A glutamate beside a helical patch of valines and methionine marks the binding site on the target, a carrier domain-containing protein from Sphaerobacteraceae. The binder is a 125-residue nanobody. All structures and changes in binding are computed predictions, unconfirmed by measurement.

Target sequence: MTVDGAVKGPIREWLMANATGGRPVSDDQPLIRDGLLTSLMVVELVMFLEQQFGVVIDDMDVSEENFASIQAIAELVDRKRA

Starting nanobody: QVQLVETGGGLVQTGGSLRLSCKASGREGSVESMGWFRQAPGKERDFVAKIYFGRDYLTYADSVKGRFTISRDNASNMVYLLMNNLKPEDTAVYYCAALMLLSNKFLFSDLKFYWGQGTQVTVSS

The predicted pose of the binder on its target:
């Protein structure tokens, strides 16, 4: 399954603005293992995802697996939009 | 440990109102958001409403928009759900939930989601 670039773009831009200081982030880069996403930043990211994509991120959605990479986050958003 | 205590459930007739309350208590971390979910018999747990404590951001499930109001008390980590114009399909166990940040470390494990024990809301026809 190919995840829509319209979903990944805004996520990548958020990460560049808030986590990497403008440095590029690949779709499969491990965000949590590489220290790019802290626990505090995940809270801010959840609010961004809800506002940007009109989805609700609930208790089972907030997991290391779902927030591991841009690819994983985009797949989560697609599941919540369906 | 962190505990969530719900109050305010009960039996009410169609068109009635109830106000649920929930307090998050514990010695650790900070509350980042609190919200409400519900579970009717034989169904999955559904989102109802959520409010983020550091922001003026809140959201509702479409099925309750315009009838339910979530609010919070800044001083006490209390969240409230005012439920107006209740319908039989609102009958469920209502669970308070809180997202807690236990420390400002780099580890994802400091982000914890907690559930209360639930309070029954029954709306009779």
């Amino acid at each position: 399954m190919t995840v829509d670039g319209a979903v990944k773009g805004p996520i990548r831009e958020w990460l560049m603005a808030n986590a990497t200081g403008g440095r590029p982030v690949s779709d499969d880069q491990p965000l949590i293992r590489d220290g790019l996403l802290t626990s505090l930043m995940v809270v801010e990211l959840v609010m961004f995802l809800e506002q940007q994509f009109g989805v609700v991120i609930d208790d089972m959605d907030v997991s290391e697996e779902n927030f591991a990479s841009i690819q994983a986050i985009a797949e989560l958003v697609d599941r919540k939009r369906a | 440990q962190v505990q969530l205590v719900e109050t305010g459930g009960g039996l009410v007739q169609t068109g009635g109102s109830l106000r649920l309350s929930c307090k998050a208590s514990g010695r650790e971390g900070s509350v980042e958001s609190m919200g409400w979910f519900r579970q009717a018999p034989g169904k999955e747990r559904d989102f109802v409403a959520k409010i983020y404590f550091g922001r003026d951001y809140l959201t509702y499930a479409d099925s309750v928009k315009g009838r339910f109001t979530i609010s919070r008390d800044n001083a006490s980590n209390m969240v409230y759900l005012l439920m107006n114009n209740l319908k039989p399909e609102d009958t469920a166990v209502y669970y308070c939930a809180a997202l807690m940040l236990l420390s400002n470390k780099f580890l994802f494990s400091d982000l914890k989601f907690y559930w209360g024990q639930g309070t029954q809301v029954t709306v009779s026809s």

Numbering runs sequentially along each chain, without an antibody scheme. All mutations are in the binder, and each candidate is made from and compared with the incumbent, the best design so far.

K50I/F113Y replaces K50 in CDR2, which forms a salt bridge with target E50 and a hydrogen bond to the target I57 backbone, and F113 in CDR3, which rests on target D59. This candidate is predicted to bind far more weakly than the starting design, which is retained. No reliable pose emerges. Isoleucine can make neither polar interaction, a plausible cause, although the mutations are not separated.

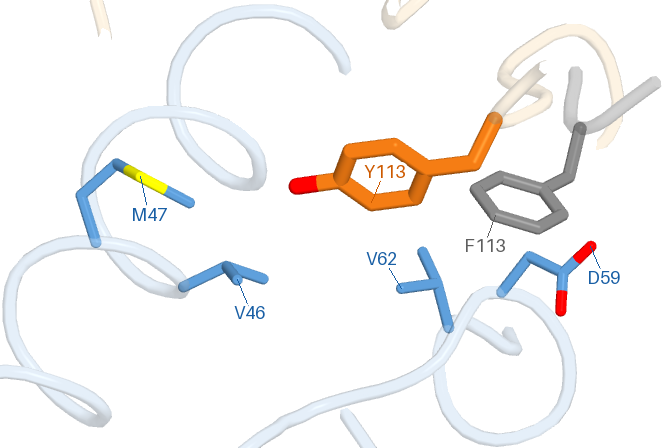
F113Y near target V46, M47, D59 and V62, with the old side chain gray, the new one orange and target residues blue. The close-ups each come from a single predicted structure, whose polar contacts are dashed; the text counts only contacts that most of the models share.

Y52W/R55L alters CDR2, where Y52 touches target V43 and M47 and hydrogen-bonds to E50, while R55 pairs with target E44 and touches M47. With these mutations, the modelled binder holds the target more firmly and becomes the incumbent. W52 keeps the hydrogen bond and covers target V46, M47 and E50; L55 retains only the methionine contact. Binder N104 gains hydrogen bonds to target T38 and the L40 backbone. The broader indole may suit this nonpolar patch enough to offset the lost salt bridge.

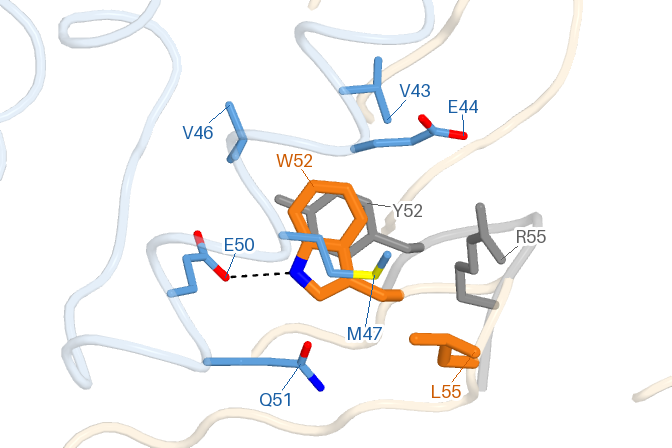
Y52W/R55L with target V43, E44, V46, M47, E50 and Q51.

N104H/L111N changes that asparagine and another CDR3 residue, L111, which contacts target V42. The pair seems to diminish predicted affinity greatly and is dropped. The binder cannot be placed with confidence; histidine may miss the asparagine's hydrogen bonds, and an amide probably makes a poor partner for valine.

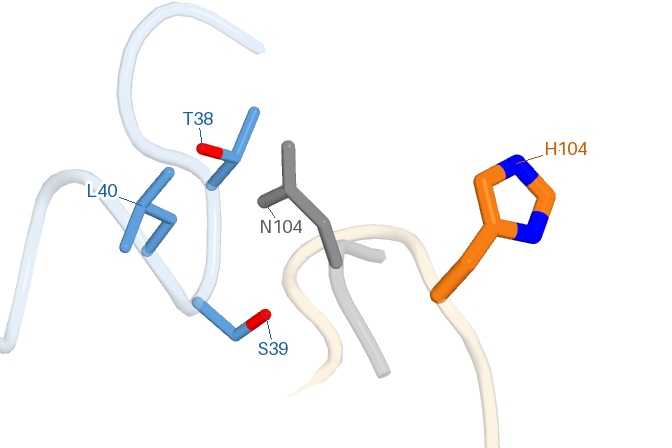
N104H with target T38, S39 and L40.

L55G/Y57M replaces CDR2 residues lying against target M47 and Q51, respectively. The computed binder is likely neither tighter nor looser, so the incumbent stays. G55 makes no lasting contact, M57 reaches target E50 and Q51, and binder N104 loses its contacts. These losses may be minor, or balanced by the methionine.

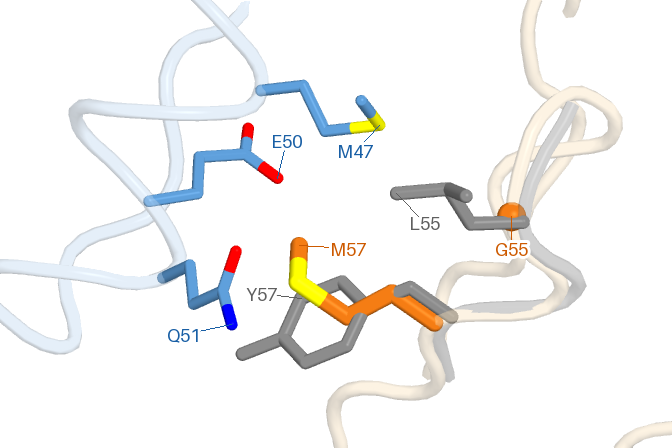
L55G/Y57M with target M47, E50 and Q51.

L101K/L111F acts on CDR3, where L101 meets target S39 and L40, and L111 meets target V42. Predicted binding is much weaker than the incumbent's, and the candidate is discarded. With no dependable pose, the cause is conjectural: a charge beside target L40, an oversized ring at target V42, or both.

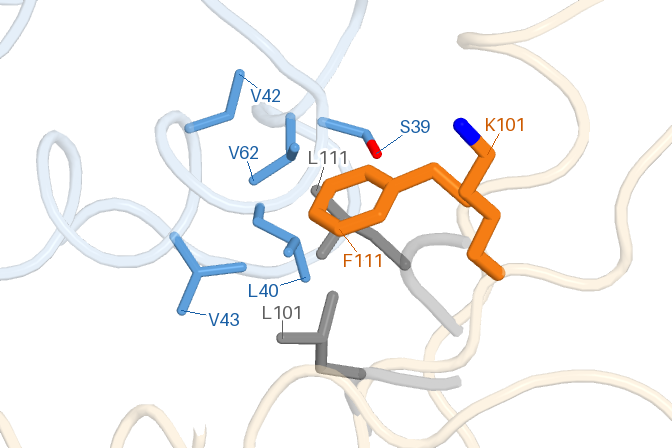
L101K/L111F with target S39, L40, V42, V43 and V62.

K50N/F108Q exchanges the salt-bridging lysine and the CDR3 phenylalanine nestled among target I32, V42, V62, S63, E64 and F67. With both amides, the binder is expected to hold the target far less firmly, and neither is kept. Its placement is uncertain. Losing a charge pair and a well-enclosed ring together probably explains the drop.

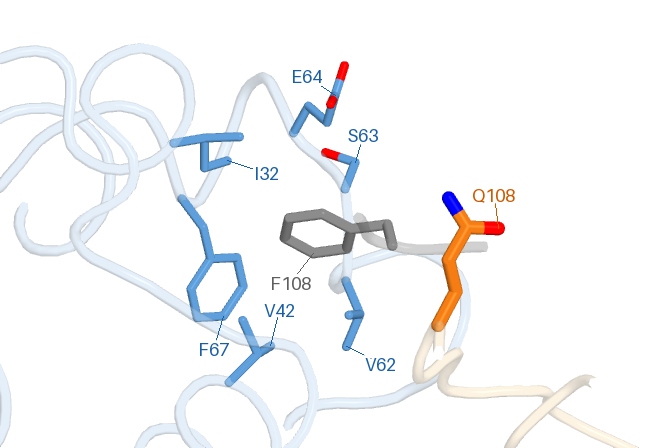
F108Q, laid onto the earlier design's pose, with target I32, V42, V62, S63, E64 and F67.

K50N/F113W combines the same lysine mutation with a larger ring at F113, which now lies along target D58, D59 and V62. The combination appears to diminish computed affinity and is set aside. Again no trustworthy pose results, and the missing lysine charge is a reasonable suspect.

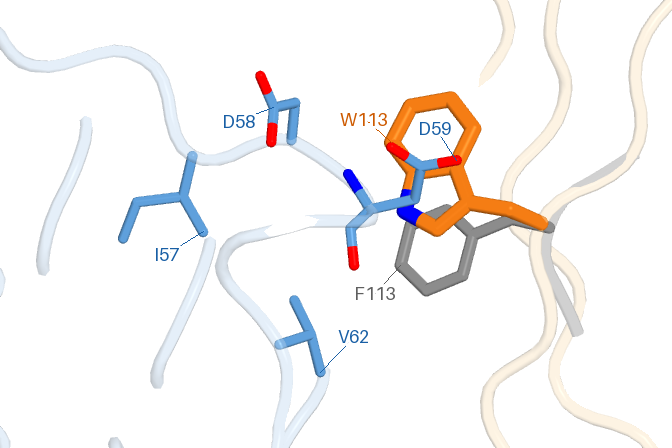
F113W, laid onto the earlier design's pose, with target I57, D58, D59 and V62.

F106N/F113Y changes CDR3 residue F106, which touches target T38, and adds a hydroxyl to F113. This likely makes a looser binder in the model, leaving the incumbent in place. N106 only grazes target S39, Y113 keeps target D58 and D59 but loses V62, and binder N104 loses its hydrogen bonds. Reduced nonpolar packing may contribute.

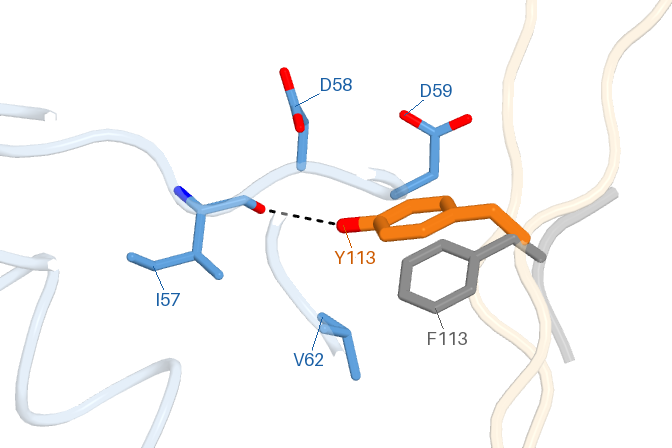
F113Y with target I57, D58, D59 and V62.

L102T/F106D replaces the same phenylalanine at target T38, along with L102, a CDR3 residue without stable contacts. This candidate is predicted to bind more weakly and is not retained. Neither new residue engages the target; binder L107 gains contact with target S39, while binder N104 disengages. The loop may have shifted, but these contacts do not settle the cause.

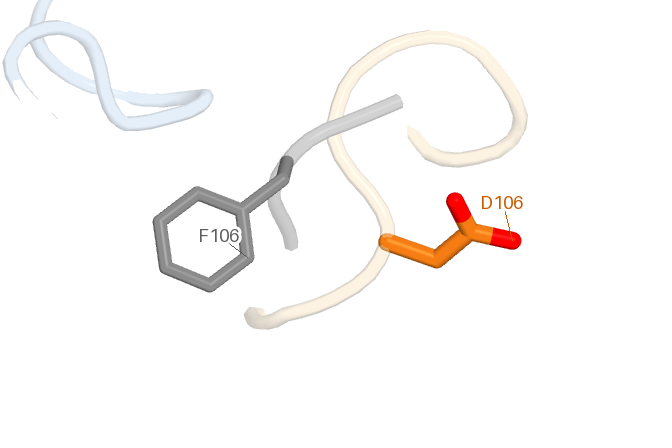
F106D, with the old binder laid onto the new pose and no target residue close enough to draw.

W52M/Y57L substitutes two CDR2 aromatics: W52, which covers target V46 and M47 and hydrogen-bonds to E50, and Y57, which touches target Q51. The modelled binder holds the target far less firmly, and the incumbent stands. No pose is well defined. Losing both ring surfaces and the indole hydrogen bond may undermine the grip on the helix.

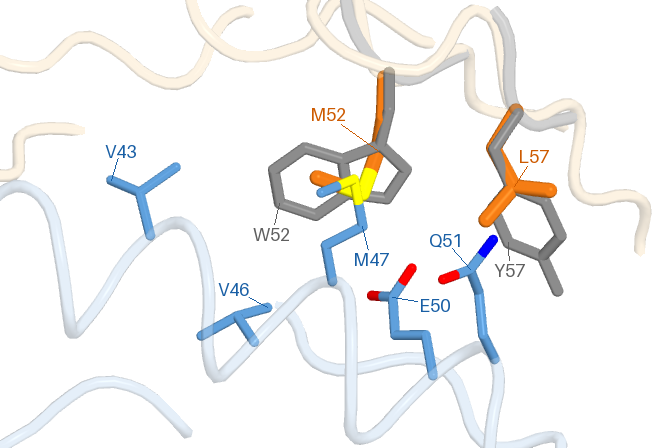
W52M/Y57L, laid onto the earlier design's pose, with target V43, V46, M47, E50 and Q51.

L101S/N104I changes the leucine against target S39 and L40 and the asparagine bonded to target T38 and the L40 backbone. The pair seems to diminish predicted affinity sharply and is dropped. The pose is unresolved, but serine offers little nonpolar surface, and an isoleucine side chain cannot hydrogen-bond.

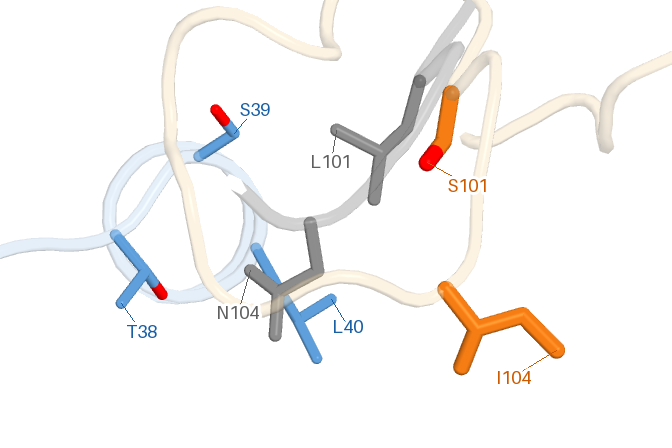
L101S/N104I, laid onto the earlier design's pose, with target T38, S39 and L40.

L55N/Y57F/F106D/L111I changes residues that touch target M47, Q51, T38 and V42, respectively. This set likely makes a tighter binder in the model, and it becomes the incumbent. N55 brushes target M47 and Q51, F57 stays on target Q51, and D106 has no steady partner. Binder L107 trades its backbone hydrogen bond to target S39 for packing. I111 spans target S39, V42, V43 and V62, suggesting that isoleucine fits the valine cluster well, though no mutation can be credited alone.

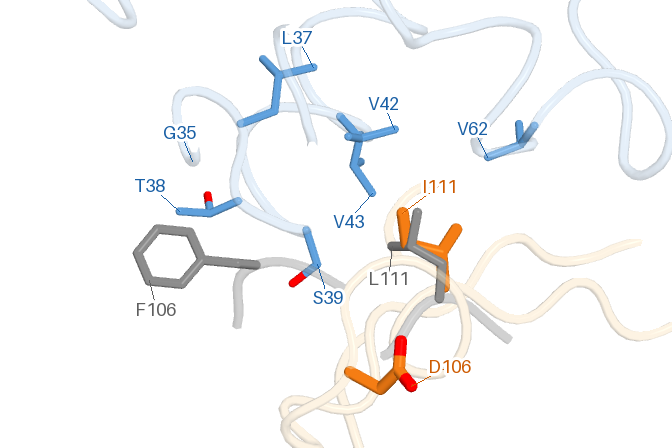
F106D/L111I with target G35, L37, T38, S39, V42, V43 and V62.

G54S/S103D alters a CDR2 and a CDR3 position, neither in stable contact with the target. This candidate is predicted to bind more strongly and is carried forward. S54 skims target M47, D103 remains unengaged, and binder L107 regains its backbone hydrogen bond to target S39. Direct contacts explain little, so the effect may arise through loop conformation.

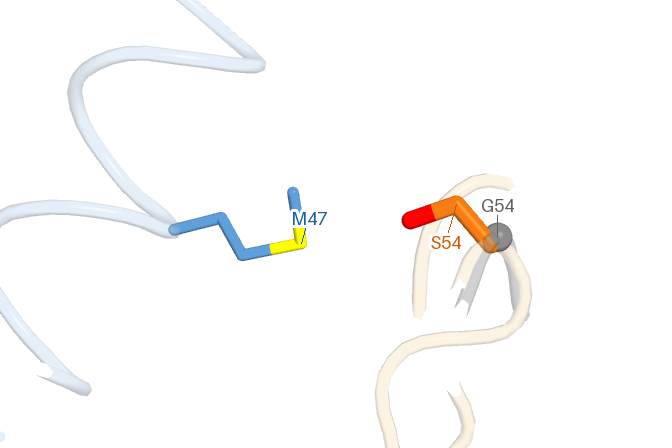
G54S with target M47.

E32Q/M100A replaces a CDR1 glutamate resting on target V43 and a CDR3 methionine without a lasting partner. With these mutations, the binder is expected to hold the target more firmly, and it becomes the incumbent. Q32 stays on target V43, now joined by binder L99 and L101; binder L107 reaches target L37, while I111 leaves target S39. Removing a charge beside valine, trimming the methionine, or both may let the nonpolar surfaces settle together.

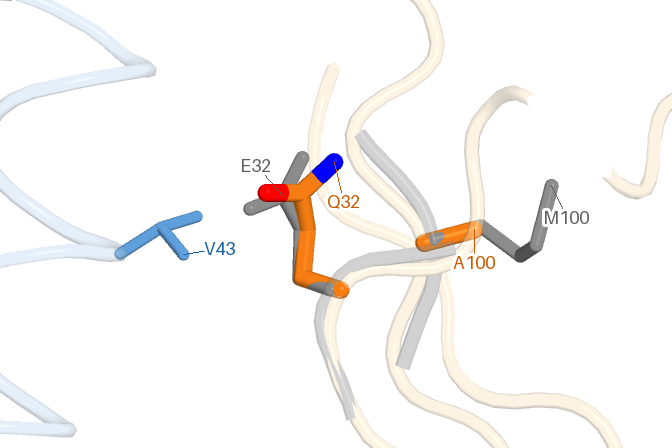
E32Q/M100A with target V43.

L107I/D110A acts on CDR3, where L107 lies against target I32, L37, T38 and V42, and both its backbone and D110 hydrogen-bond to target S39. The pair seems to leave computed affinity intact and is not adopted. I107 exchanges target L37 for packing on S39, and A110 hardly reaches that serine. Both hydrogen bonds disappear, as do those of binder N104, so the contacts do not explain the tie.

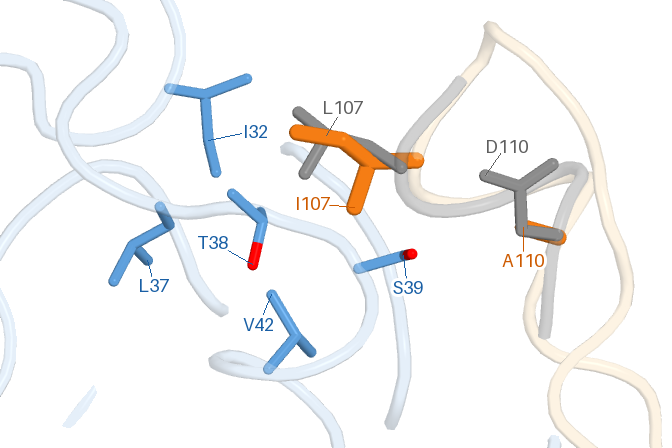
L107I/D110A with target I32, L37, T38, S39 and V42.

G29S/L107I pairs the same leucine mutation with a change at a CDR1 glycine lacking stable contacts. The modelled binder is likely looser, and the incumbent remains. S29 finds no partner, I107 packs as before, and binder N104 loses its bond to the target S39 backbone. Because I107 also appears in the tie, S29 or the retained D110 may account for the difference.

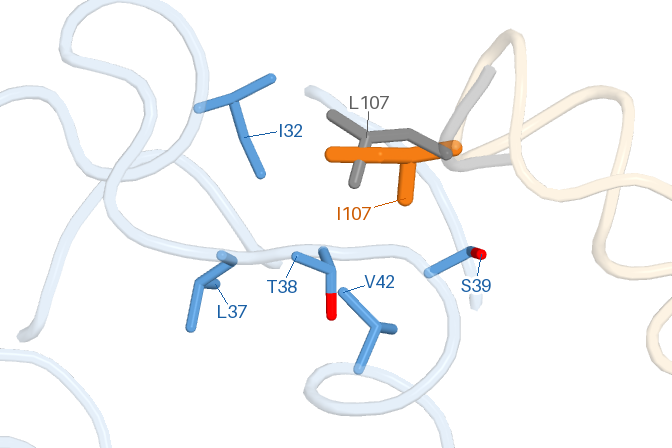
L107I with target I32, L37, T38, S39 and V42.

S33A/L58K changes CDR1 and CDR2 residues that do not steadily touch the target. This candidate is predicted to bind more weakly and is discarded. Neither replacement engages, but binder F108 loses target V42 and F67, while I111 regains target S39. An indirect shift may partly unseat the phenylalanine.

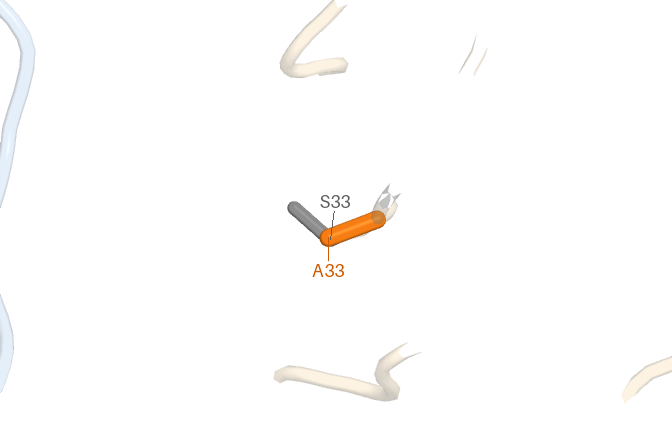
S33A, with no target residue close enough to draw.

L107W/F108Y enlarges neighboring CDR3 residues that both contact target I32 and V42, with F108 also meeting V62, S63, E64 and F67. The computed binder holds the target less firmly and is set aside. W107 contacts target I32, S39, V42, S63 and E64, whereas Y108 merely grazes E64. Tryptophan appears to occupy part of the phenylalanine's pocket, which may also disfavor a hydroxyl.

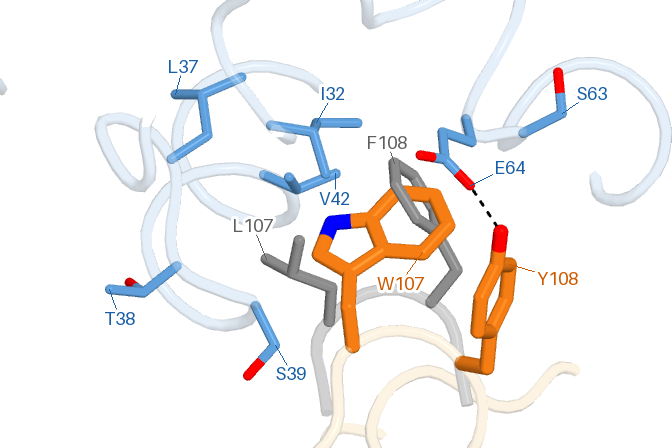
L107W/F108Y with target I32, L37, T38, S39, V42, S63 and E64.

N104Q/D110L replaces the asparagine now bonded to the target S39 and L40 backbone and the aspartate bonded to target S39. The pair seems to diminish predicted affinity greatly and is dropped. Q104 only rests on target L40, L110 has no lasting contact, and binder L107 and I111 lose target L37 and V62, respectively. Similar hydrogen bonds vanish without evident cost in L107I/D110A, so disruption of loop packing by the longer or bulkier side chains may matter more.

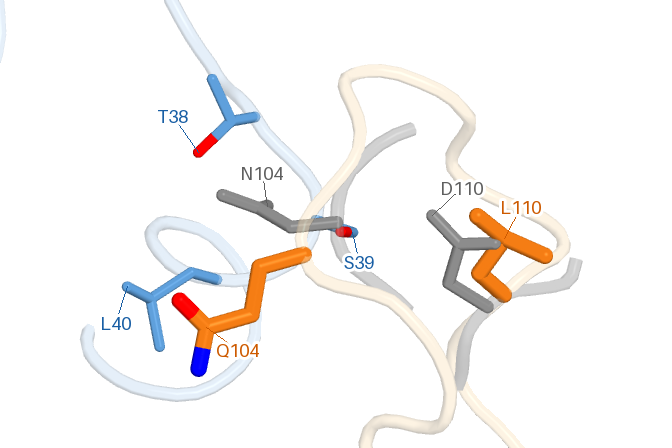
N104Q/D110L with target T38, S39 and L40.

The best design overall is the incumbent produced by E32Q/M100A. It differs from the start by E32Q/Y52W/G54S/R55N/Y57F/M100A/S103D/F106D/L111I and is predicted to bind far more strongly, with a confidently modelled interface.

Final nanobody: QVQLVETGGGLVQTGGSLRLSCKASGREGSVQSMGWFRQAPGKERDFVAKIWFSNDFLTYADSVKGRFTISRDNASNMVYLLMNNLKPEDTAVYYCAALALLDNKDLFSDIKFYWGQGTQVTVSS

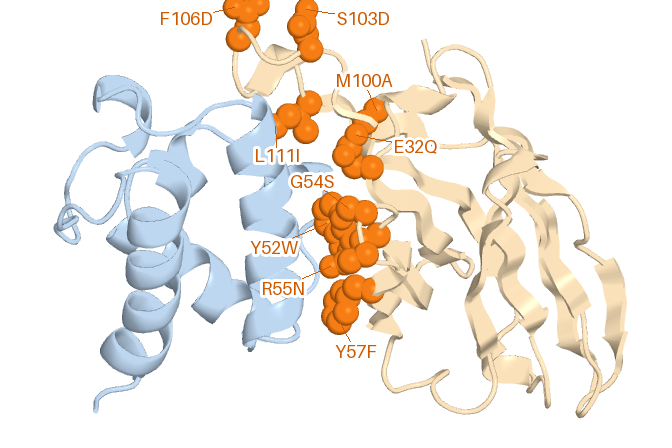
The final complex, with the target pale blue, the binder pale orange and side chains differing from the start as orange spheres.

The predictions favor a binder that anchors target E50 and covers the adjoining nonpolar surface. In CDR2, this means lysine at 50 for the salt bridge and backbone hydrogen bond, and tryptophan at 52 to bond to the glutamate while covering target V43, V46 and M47. Binder positions 55 and 57 appear more tolerant. In CDR3, the preferred side chains are phenylalanine at 108 among target I32, V42, V62 and F67, phenylalanine at 113 beside target D58, D59 and V62, and aliphatic residues at 101, 107 and 111. Neutral binder Q32 accompanies fuller packing on target V43, and the short amide of binder N104 suits the target S39 and L40 backbone, although its hydrogen bonds are not always needed. With the caveat that every mutation is tested in combination, the predictions disfavor replacing binder K50 or N104, removing the ring at 52, placing polar groups at 101, 108 or 111, and introducing larger rings at 107, 111 or 113.